# Fitting a minibinder to phosphoglycerate kinase

This site on phosphoglycerate kinase poses a mixed chemical problem. Aromatic rings and a methionine, mostly on loops, lie among acidic and basic side chains, so a binder must cover greasy surfaces while giving polar groups suitable partners. Our 83-residue minibinder meets it with two helices.

Target sequence: MGLDMYAYATADTFDAEVDFIPKTAAEIAYWRKHPNLHGWMEKLYYAKGGHDIDFNCANVALTVEDLDRLEADIRAKALPFTEGFFFGESDGSEVEGDLAFIVAARAAIVEGKTVFYTAWW

Starting binder: GVEDLYPEEKAELEREQEENFIMYMERYHVKLAYLLGQLKEEGASPAEAAARVAEFRRDMQLDYEEGMRIHLRLFVERKLAEQ

Backbone model:
Amino acid sequence: MGLDMYAYATADTFDAEVDFIPKTAAEIAYWRKHPNLHGWMEKLYYAKGGHDIDFNCANVALTVEDLDRLEADIRAKALPFTEGFFFGESDGSEVEGDLAFIVAARAAIVEGKTVFYTAWW
Amino acid sequence: GVEDLYPEEKAELEREQEENFIMYMERYHVKLAYLLGQLKEEGASPAEAAARVAEFRRDMQLDYEEGMRIHLRLFVERKLAEQ
């Protein structure tokens, strides 16, 4: 139980950056209970017009521009403080894993794939 | 700690704890149903299924206890900062 967080790469193409349903996906990152990253993704999801009220089992695509901004926020320790009963706490130990995700995500985009984030809690 | 909260703050805490328990039970049932569906598709024996469900229950209990502890700490910290 609790917040499970995933990033995937897919060769599928979509007409939207939110709420799409991929047919195939390869996991490129996993986090557990990193709420401040989840909160950053939630803001992105709603900024792109996402409609899921809970942002639970919903997909949001990340473009290169999104990754640039996310990387800057990670390095500046500027991920938004986020809480939820099942979310645990972000304690700063996650930065190395967050940056490893950025590297993997950029590589997937260079390969012509769509990178997306989703969570289940 | 909690003894430092005003009566209305204690009441608010109790309402949030009840809401968290209700949400926990809803998530518990959703995740259990998912696990049982997976076990059925895997053809798990009754013994294997029982072991997997027992593990799931232990994990859910630990997550609930963690959530209760974190929520209480953050709630108290926030209220005392507002005083």

All structures and binding effects here are computed predictions, not measurements. Each round makes one or two swaps in the current lead, the best binder so far, and compares the variant with it.

## Round 1: M60Q and I70F

On binder helix 2, M60 rests against target M1, and I70 against target G88 and E89. What's the binding verdict on M60Q with I70F?

Prediction: Unfavorable, with much weaker binding expected.

No reliable bound structure emerges. Glutamine may be too polar for the methionine contact, or phenylalanine too bulky for the loop, but their effects cannot be separated. The starting design remains the current lead.

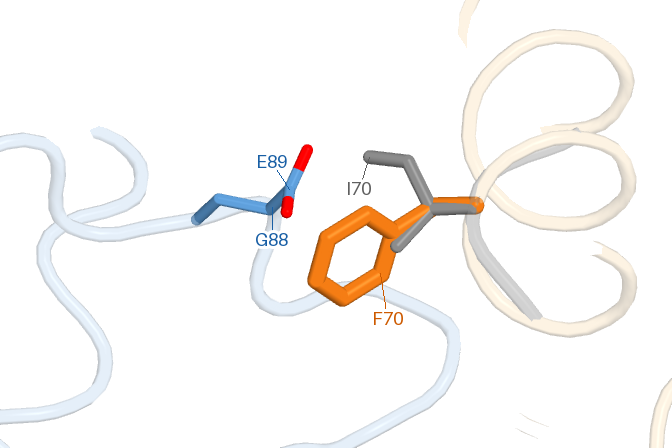
I70F laid onto the earlier pose, with the old side chain gray, the new one orange, and target G88 and E89 blue. The close-ups each come from a single predicted structure, whose polar contacts are dashed; only those that persist from model to model count as bonds in the text.

## Round 2: L74R

L74, on helix 2, touches target F81 and E83. Is L74R likely to harm binding?

Prediction: No, it is likely beneficial, and the variant becomes the current lead.

Arginine keeps both contacts and forms salt bridges with target E83 and E89. Its long stem probably replaces leucine's packing, while its positive tip suits the acidic neighbors.

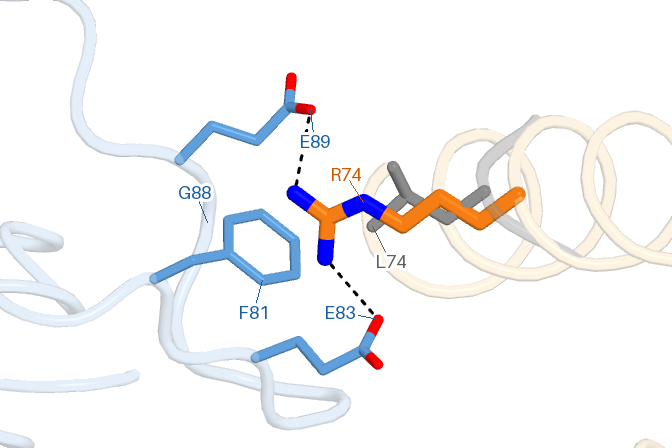
L74R beside target F81, E83, G88 and E89.

## Round 3: G67S

G67, on helix 2, only grazes target F85. Is the G67S variant a stronger binder?

Prediction: No, it is modelled as weaker and is set aside.

Serine packs against target F85 and hydrogen-bonds to its backbone, and binder H71 also reaches that residue. Binder R78 loses its salt bridge to target E83, though these contacts do not clearly explain the decline.

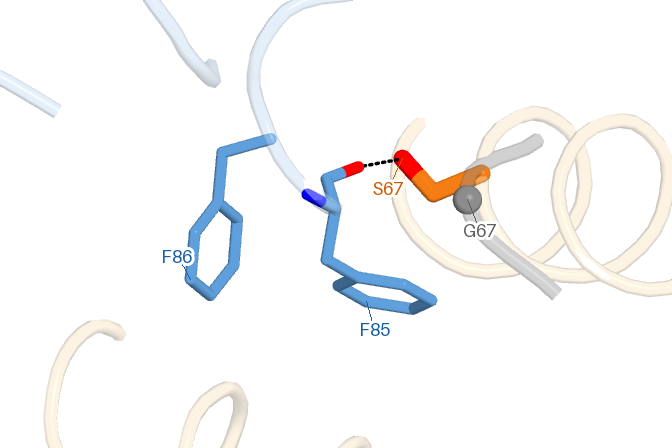
G67S beside target F85 and F86.

## Round 4: N20D

N20, on helix 1, lies against target F85. Does N20D improve binding, or is it a liability?

Prediction: Neither; it is computed to be neutral, and N20 stays.

Aspartate is close to asparagine in shape, which may be why it keeps the contact. Binder R78 again loses its bridge to target E83, suggesting that this pairing matters little.

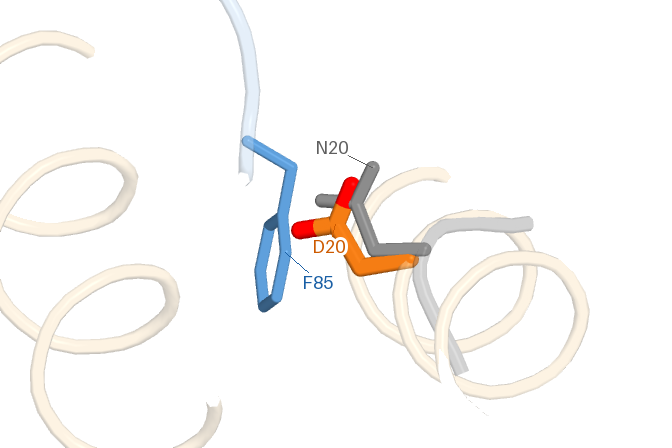
N20D beside target F85.

## Round 5: N20A

This swap shortens the same asparagine next to target F85. Is N20A bad news for binding?

Prediction: Yes, modelled binding suffers, so N20 stays.

Alanine still touches target F85, and binder H71 joins it. Since aspartate is tolerated, the position may prefer a modest polar side chain to a lone methyl group.

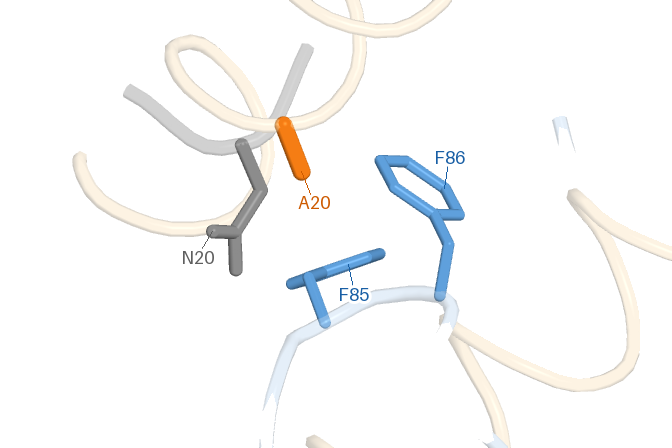
N20A beside target F85 and F86.

## Round 6: K31V and E66W

K31, on helix 1, hydrogen-bonds to the backbone of target M1 and touches target W120 and W121. E66, on helix 2, forms a salt bridge with target K33. Would K31V with E66W loosen the binder's grip?

Prediction: Yes, its grip is expected to loosen greatly, and neither swap is kept.

The variant cannot be placed on the target with confidence. Each swap removes a charged group that had a partner, so either could be responsible.

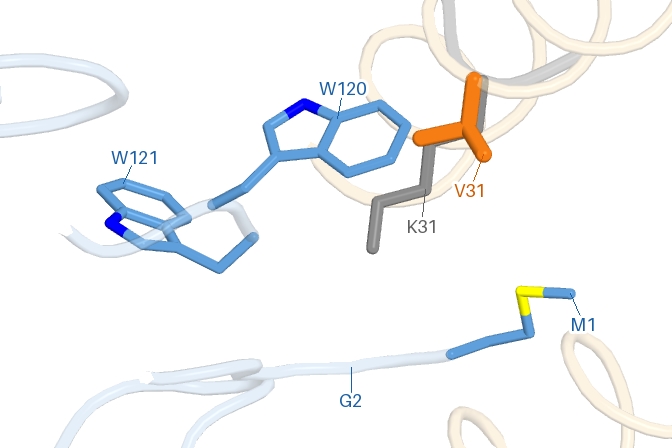
K31V laid onto the earlier pose, near target M1, G2, W120 and W121.

## Round 7: R74Y

Binder R74 rests on target F81 and bridges target E83 and E89. What's the binding verdict on R74Y?

Prediction: Unfavorable, with far weaker computed binding. R74 stays.

There is no dependable pose to inspect. Tyrosine cannot form the salt bridges, but neither could the original leucine, so its rigid bulk may add to the penalty.

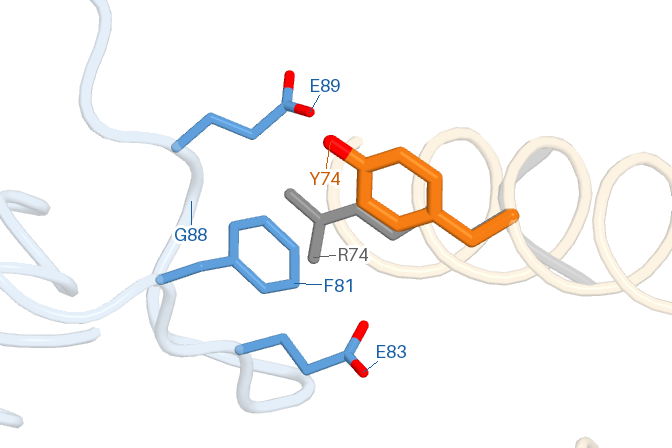
R74Y laid onto the earlier pose, near target F81, E83 and E89.

## Round 8: K31H

Binder K31 lies against target W120 and W121 while bonding to the backbone of target M1. Is K31H likely to harm binding?

Prediction: No, it is likely beneficial, and H31 joins the current lead.

Histidine packs against target W120 and hydrogen-bonds to the backbone of target W121. A compact polar ring plausibly suits this aromatic corner better than a flexible, charged chain.

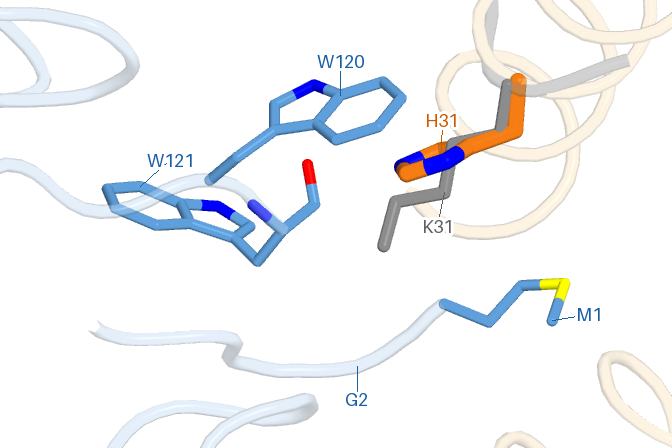
K31H beside target M1, G2, W120 and W121.

## Round 9: Y24L

Y24, on helix 1, leans on target F86. Is the Y24L variant a stronger binder?

Prediction: No, it is expected to bind about as well, and the current lead is unchanged.

Leucine keeps that contact, and binder H31 gains one with target M1. A nonaromatic hydrophobic side chain apparently suffices here.

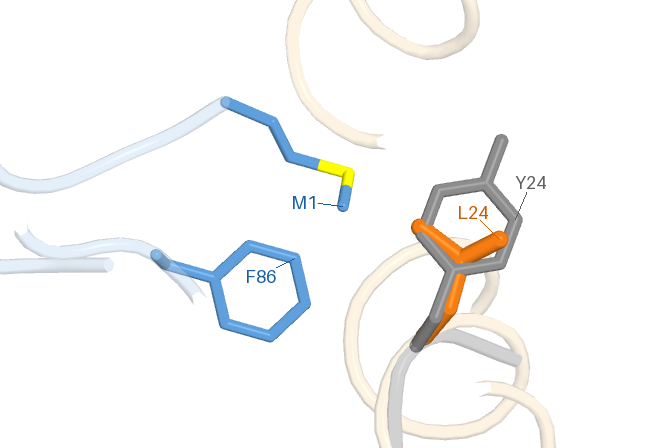
Y24L beside target M1 and F86.

## Round 10: H31Y

Binder H31 touches target W120 and bonds to the backbone of target W121. Does H31Y improve binding, or is it a liability?

Prediction: It is a serious liability in the model, so H31 stays.

Tyrosine keeps the hydrogen bond and packs against target M1 and W121, but both it and binder Y34 are out of contact with target W120. The larger ring probably disrupts the fit around that tryptophan.

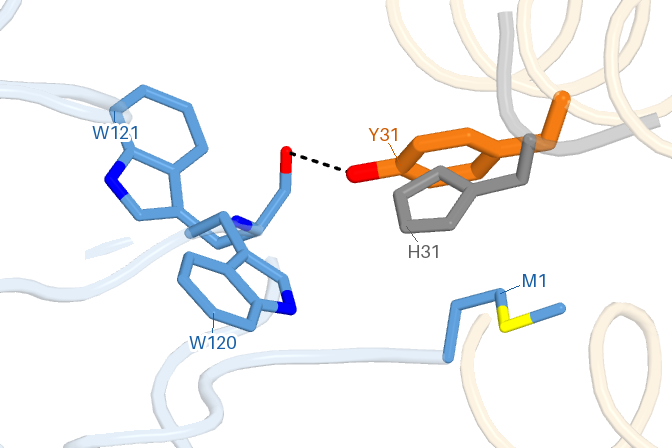
H31Y beside target M1, W120 and W121.

## Round 11: D59E

D59, on helix 2, contacts target M1. Is D59E bad news for binding?

Prediction: No, the computed effect is neutral, and D59 stays.

Glutamate still meets target M1, which binder H31 now also touches. With the charge preserved, one extra methylene seems to matter little.

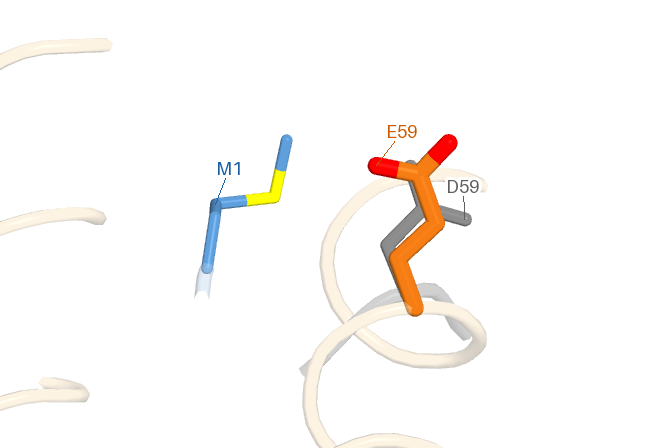
D59E beside target M1.

## Round 12: Y24F

Binder Y24 sits against target F86, and this swap removes its hydroxyl. Would the Y24F variant lose grip on the target?

Prediction: No, its modelled grip stays about the same. The swap is not kept.

Phenylalanine touches target F86 and M1. Binder H31 also reaches target M1, while binder D63 loses its packing there and its hydrogen bond to the backbone of target G2. The hydroxyl appears dispensable.

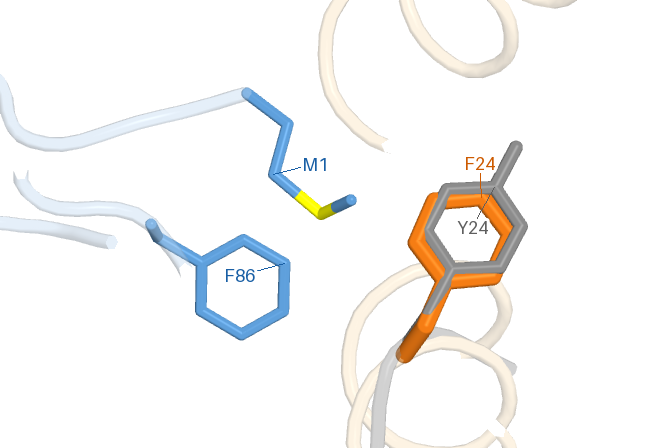
Y24F beside target M1 and F86.

## Round 13: H31K and M68R

Binder H31 engages target W120 and W121, while M68, on helix 2, covers target F85. What's the binding verdict on H31K with M68R?

Prediction: Unfavorable, with weaker binding expected. Both swaps are dropped.

Lysine touches both tryptophans but lacks histidine's backbone bond, and arginine scarcely reaches target F85. Reversing round 8 probably costs something, while the share due to M68R is unknown.

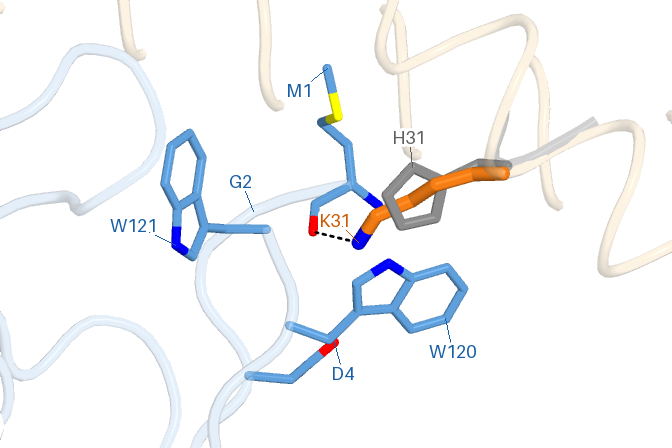
H31K beside target M1, D4, W120 and W121.

## Round 14: Y24L and G67S

Binder Y24 rests on target F86, and binder G67 just brushes target F85. Is Y24L with G67S likely to harm binding?

Prediction: No, the pair is likely beneficial, and both swaps enter the current lead.

Leucine now meets target M1, as do binder R27, Y28 and H31. Serine packs against target F85 and bonds to its backbone. Binder M23, D63 and R78 lose their links to target F85, G2 and E83, respectively.

Alone, Y24L is predicted to be neutral and G67S harmful, so together they may let the helices settle differently. However, round 3 tests G67S with lysine at binder position 31, so the histidine now there may also matter.

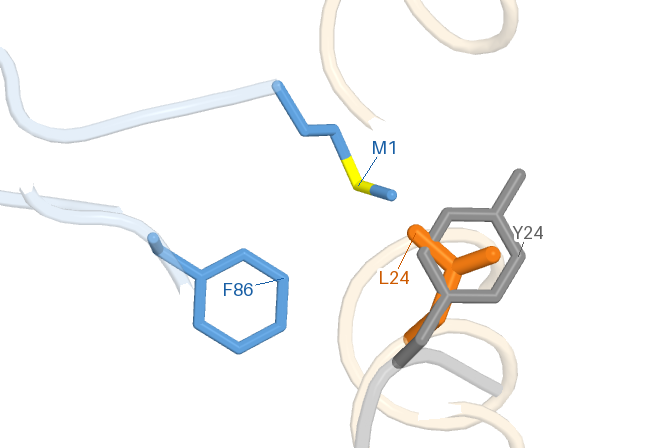
Y24L beside target M1 and F86.

## Round 15: H31V

Binder H31 now contacts target M1, W120 and W121, bonding to the last one's backbone. Is the H31V variant a stronger binder?

Prediction: No, it is modelled as far weaker, and H31 stays.

No trustworthy pose results. Short, branched valine has no side-chain hydrogen-bonding group and probably cannot span these partners.

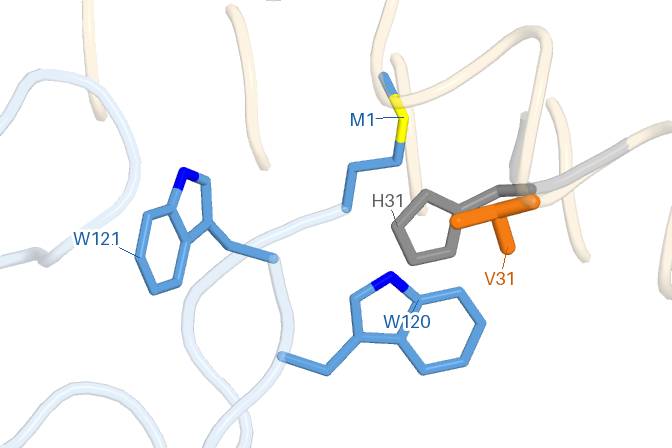
H31V laid onto the earlier pose, near target M1, W120 and W121.

## Round 16: R27Y and D59S

R27, on helix 1, touches target M1 and F86 and bonds to the backbone of target W121. Binder D59 only skims target M1. Does R27Y with D59S improve binding, or is it a liability?

Prediction: It is a large computed liability, and neither swap is kept.

Tyrosine touches all three residues but bonds to the backbone of target G2 instead, while serine remains peripheral. Binder Y28 and H31 lose target M1, although binder M23 regains target F85. Replacing the well-connected arginine seems the likelier cause, but neither swap is tested alone.

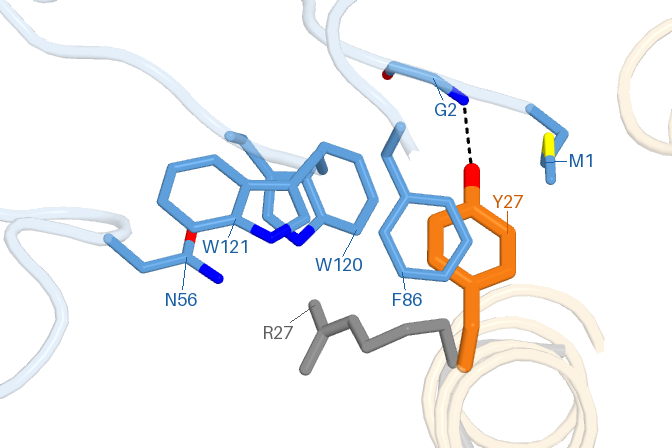
R27Y beside target M1, G2, F86 and W121.

## Round 17: N20F

Binder N20 still lies against target F85. Is N20F bad news for binding?

Prediction: Yes, binding is expected to suffer, so N20 stays.

Phenylalanine touches target F85, but binder H71 no longer does. Taken with the alanine and aspartate results, this suggests a preference for asparagine-like size and polarity, even beside an aromatic ring.

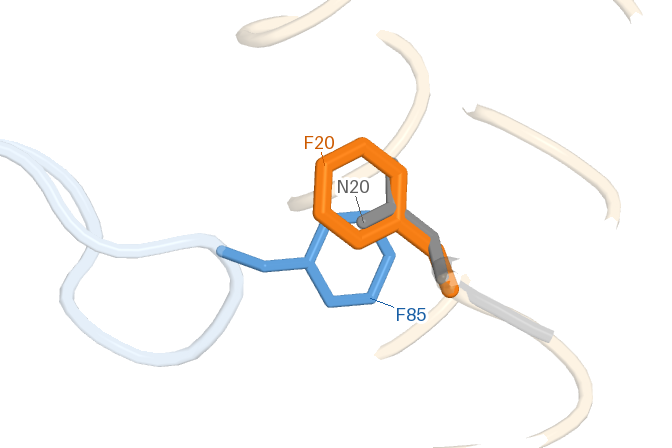
N20F beside target F85.

## Round 18: L24F and H31K

Binder L24 contacts target M1, and binder H31 engages target M1, W120 and W121. Would L24F with H31K loosen the binder's grip?

Prediction: Yes, its modelled grip loosens sharply, and both swaps are dropped.

Phenylalanine touches target M1 and F86, while binder Y28 loses target M1. Lysine keeps histidine's packing partners but not its bond to the target W121 backbone. That loss plausibly contributes, in line with round 8, though L24F may also play a part.

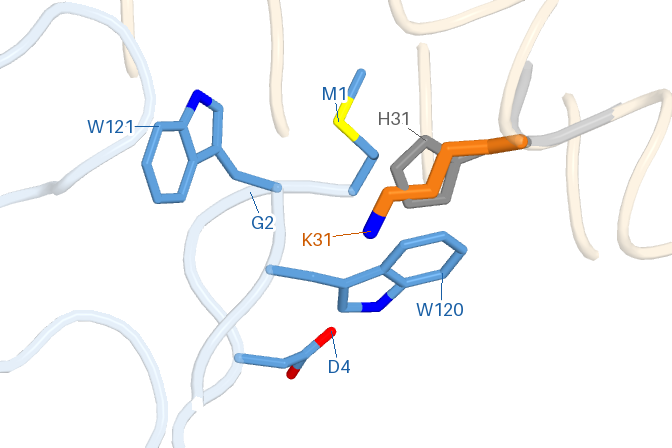
H31K beside target M1, G2, W120 and W121.

## The design with Y24L, K31H, G67S and L74R

The best design overall comes from round 14. It is predicted to bind far better than the start, with a confidently modelled interface.

Final binder: GVEDLYPEEKAELEREQEENFIMLMERYHVHLAYLLGQLKEEGASPAEAAARVAEFRRDMQLDYEESMRIHLRRFVERKLAEQ

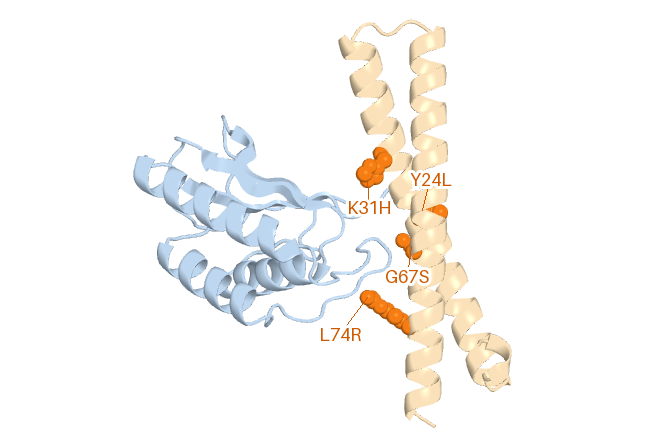
The final complex, with the target pale blue, the binder pale orange and the side chains changed from the start as orange spheres.

## What this target wants

On binder helix 1, the predictions favor histidine at 31, a compact ring that packs against target W120 and bonds to the target W121 backbone. Binder R27 shares that backbone partner, and a modest polar residue suits position 20. Position 24 accepts several hydrophobic side chains, with leucine favored alongside serine at 67.

On helix 2, they favor arginine at 74, facing target E83 and E89. The best model also keeps binder M60 against target M1, binder Y64 against target F85, and binder I70 against target G88 and E89. Acidic binder D63 and E66 meet the target's basic R32 and K33 patch. None of these retained binder residues is tested singly.

The predictions argue against valine or tyrosine at 31, tyrosine at 74, and alanine or phenylalanine at 20. They also favor judging swaps in context, since one that weakens modelled binding alone can belong to a better combination.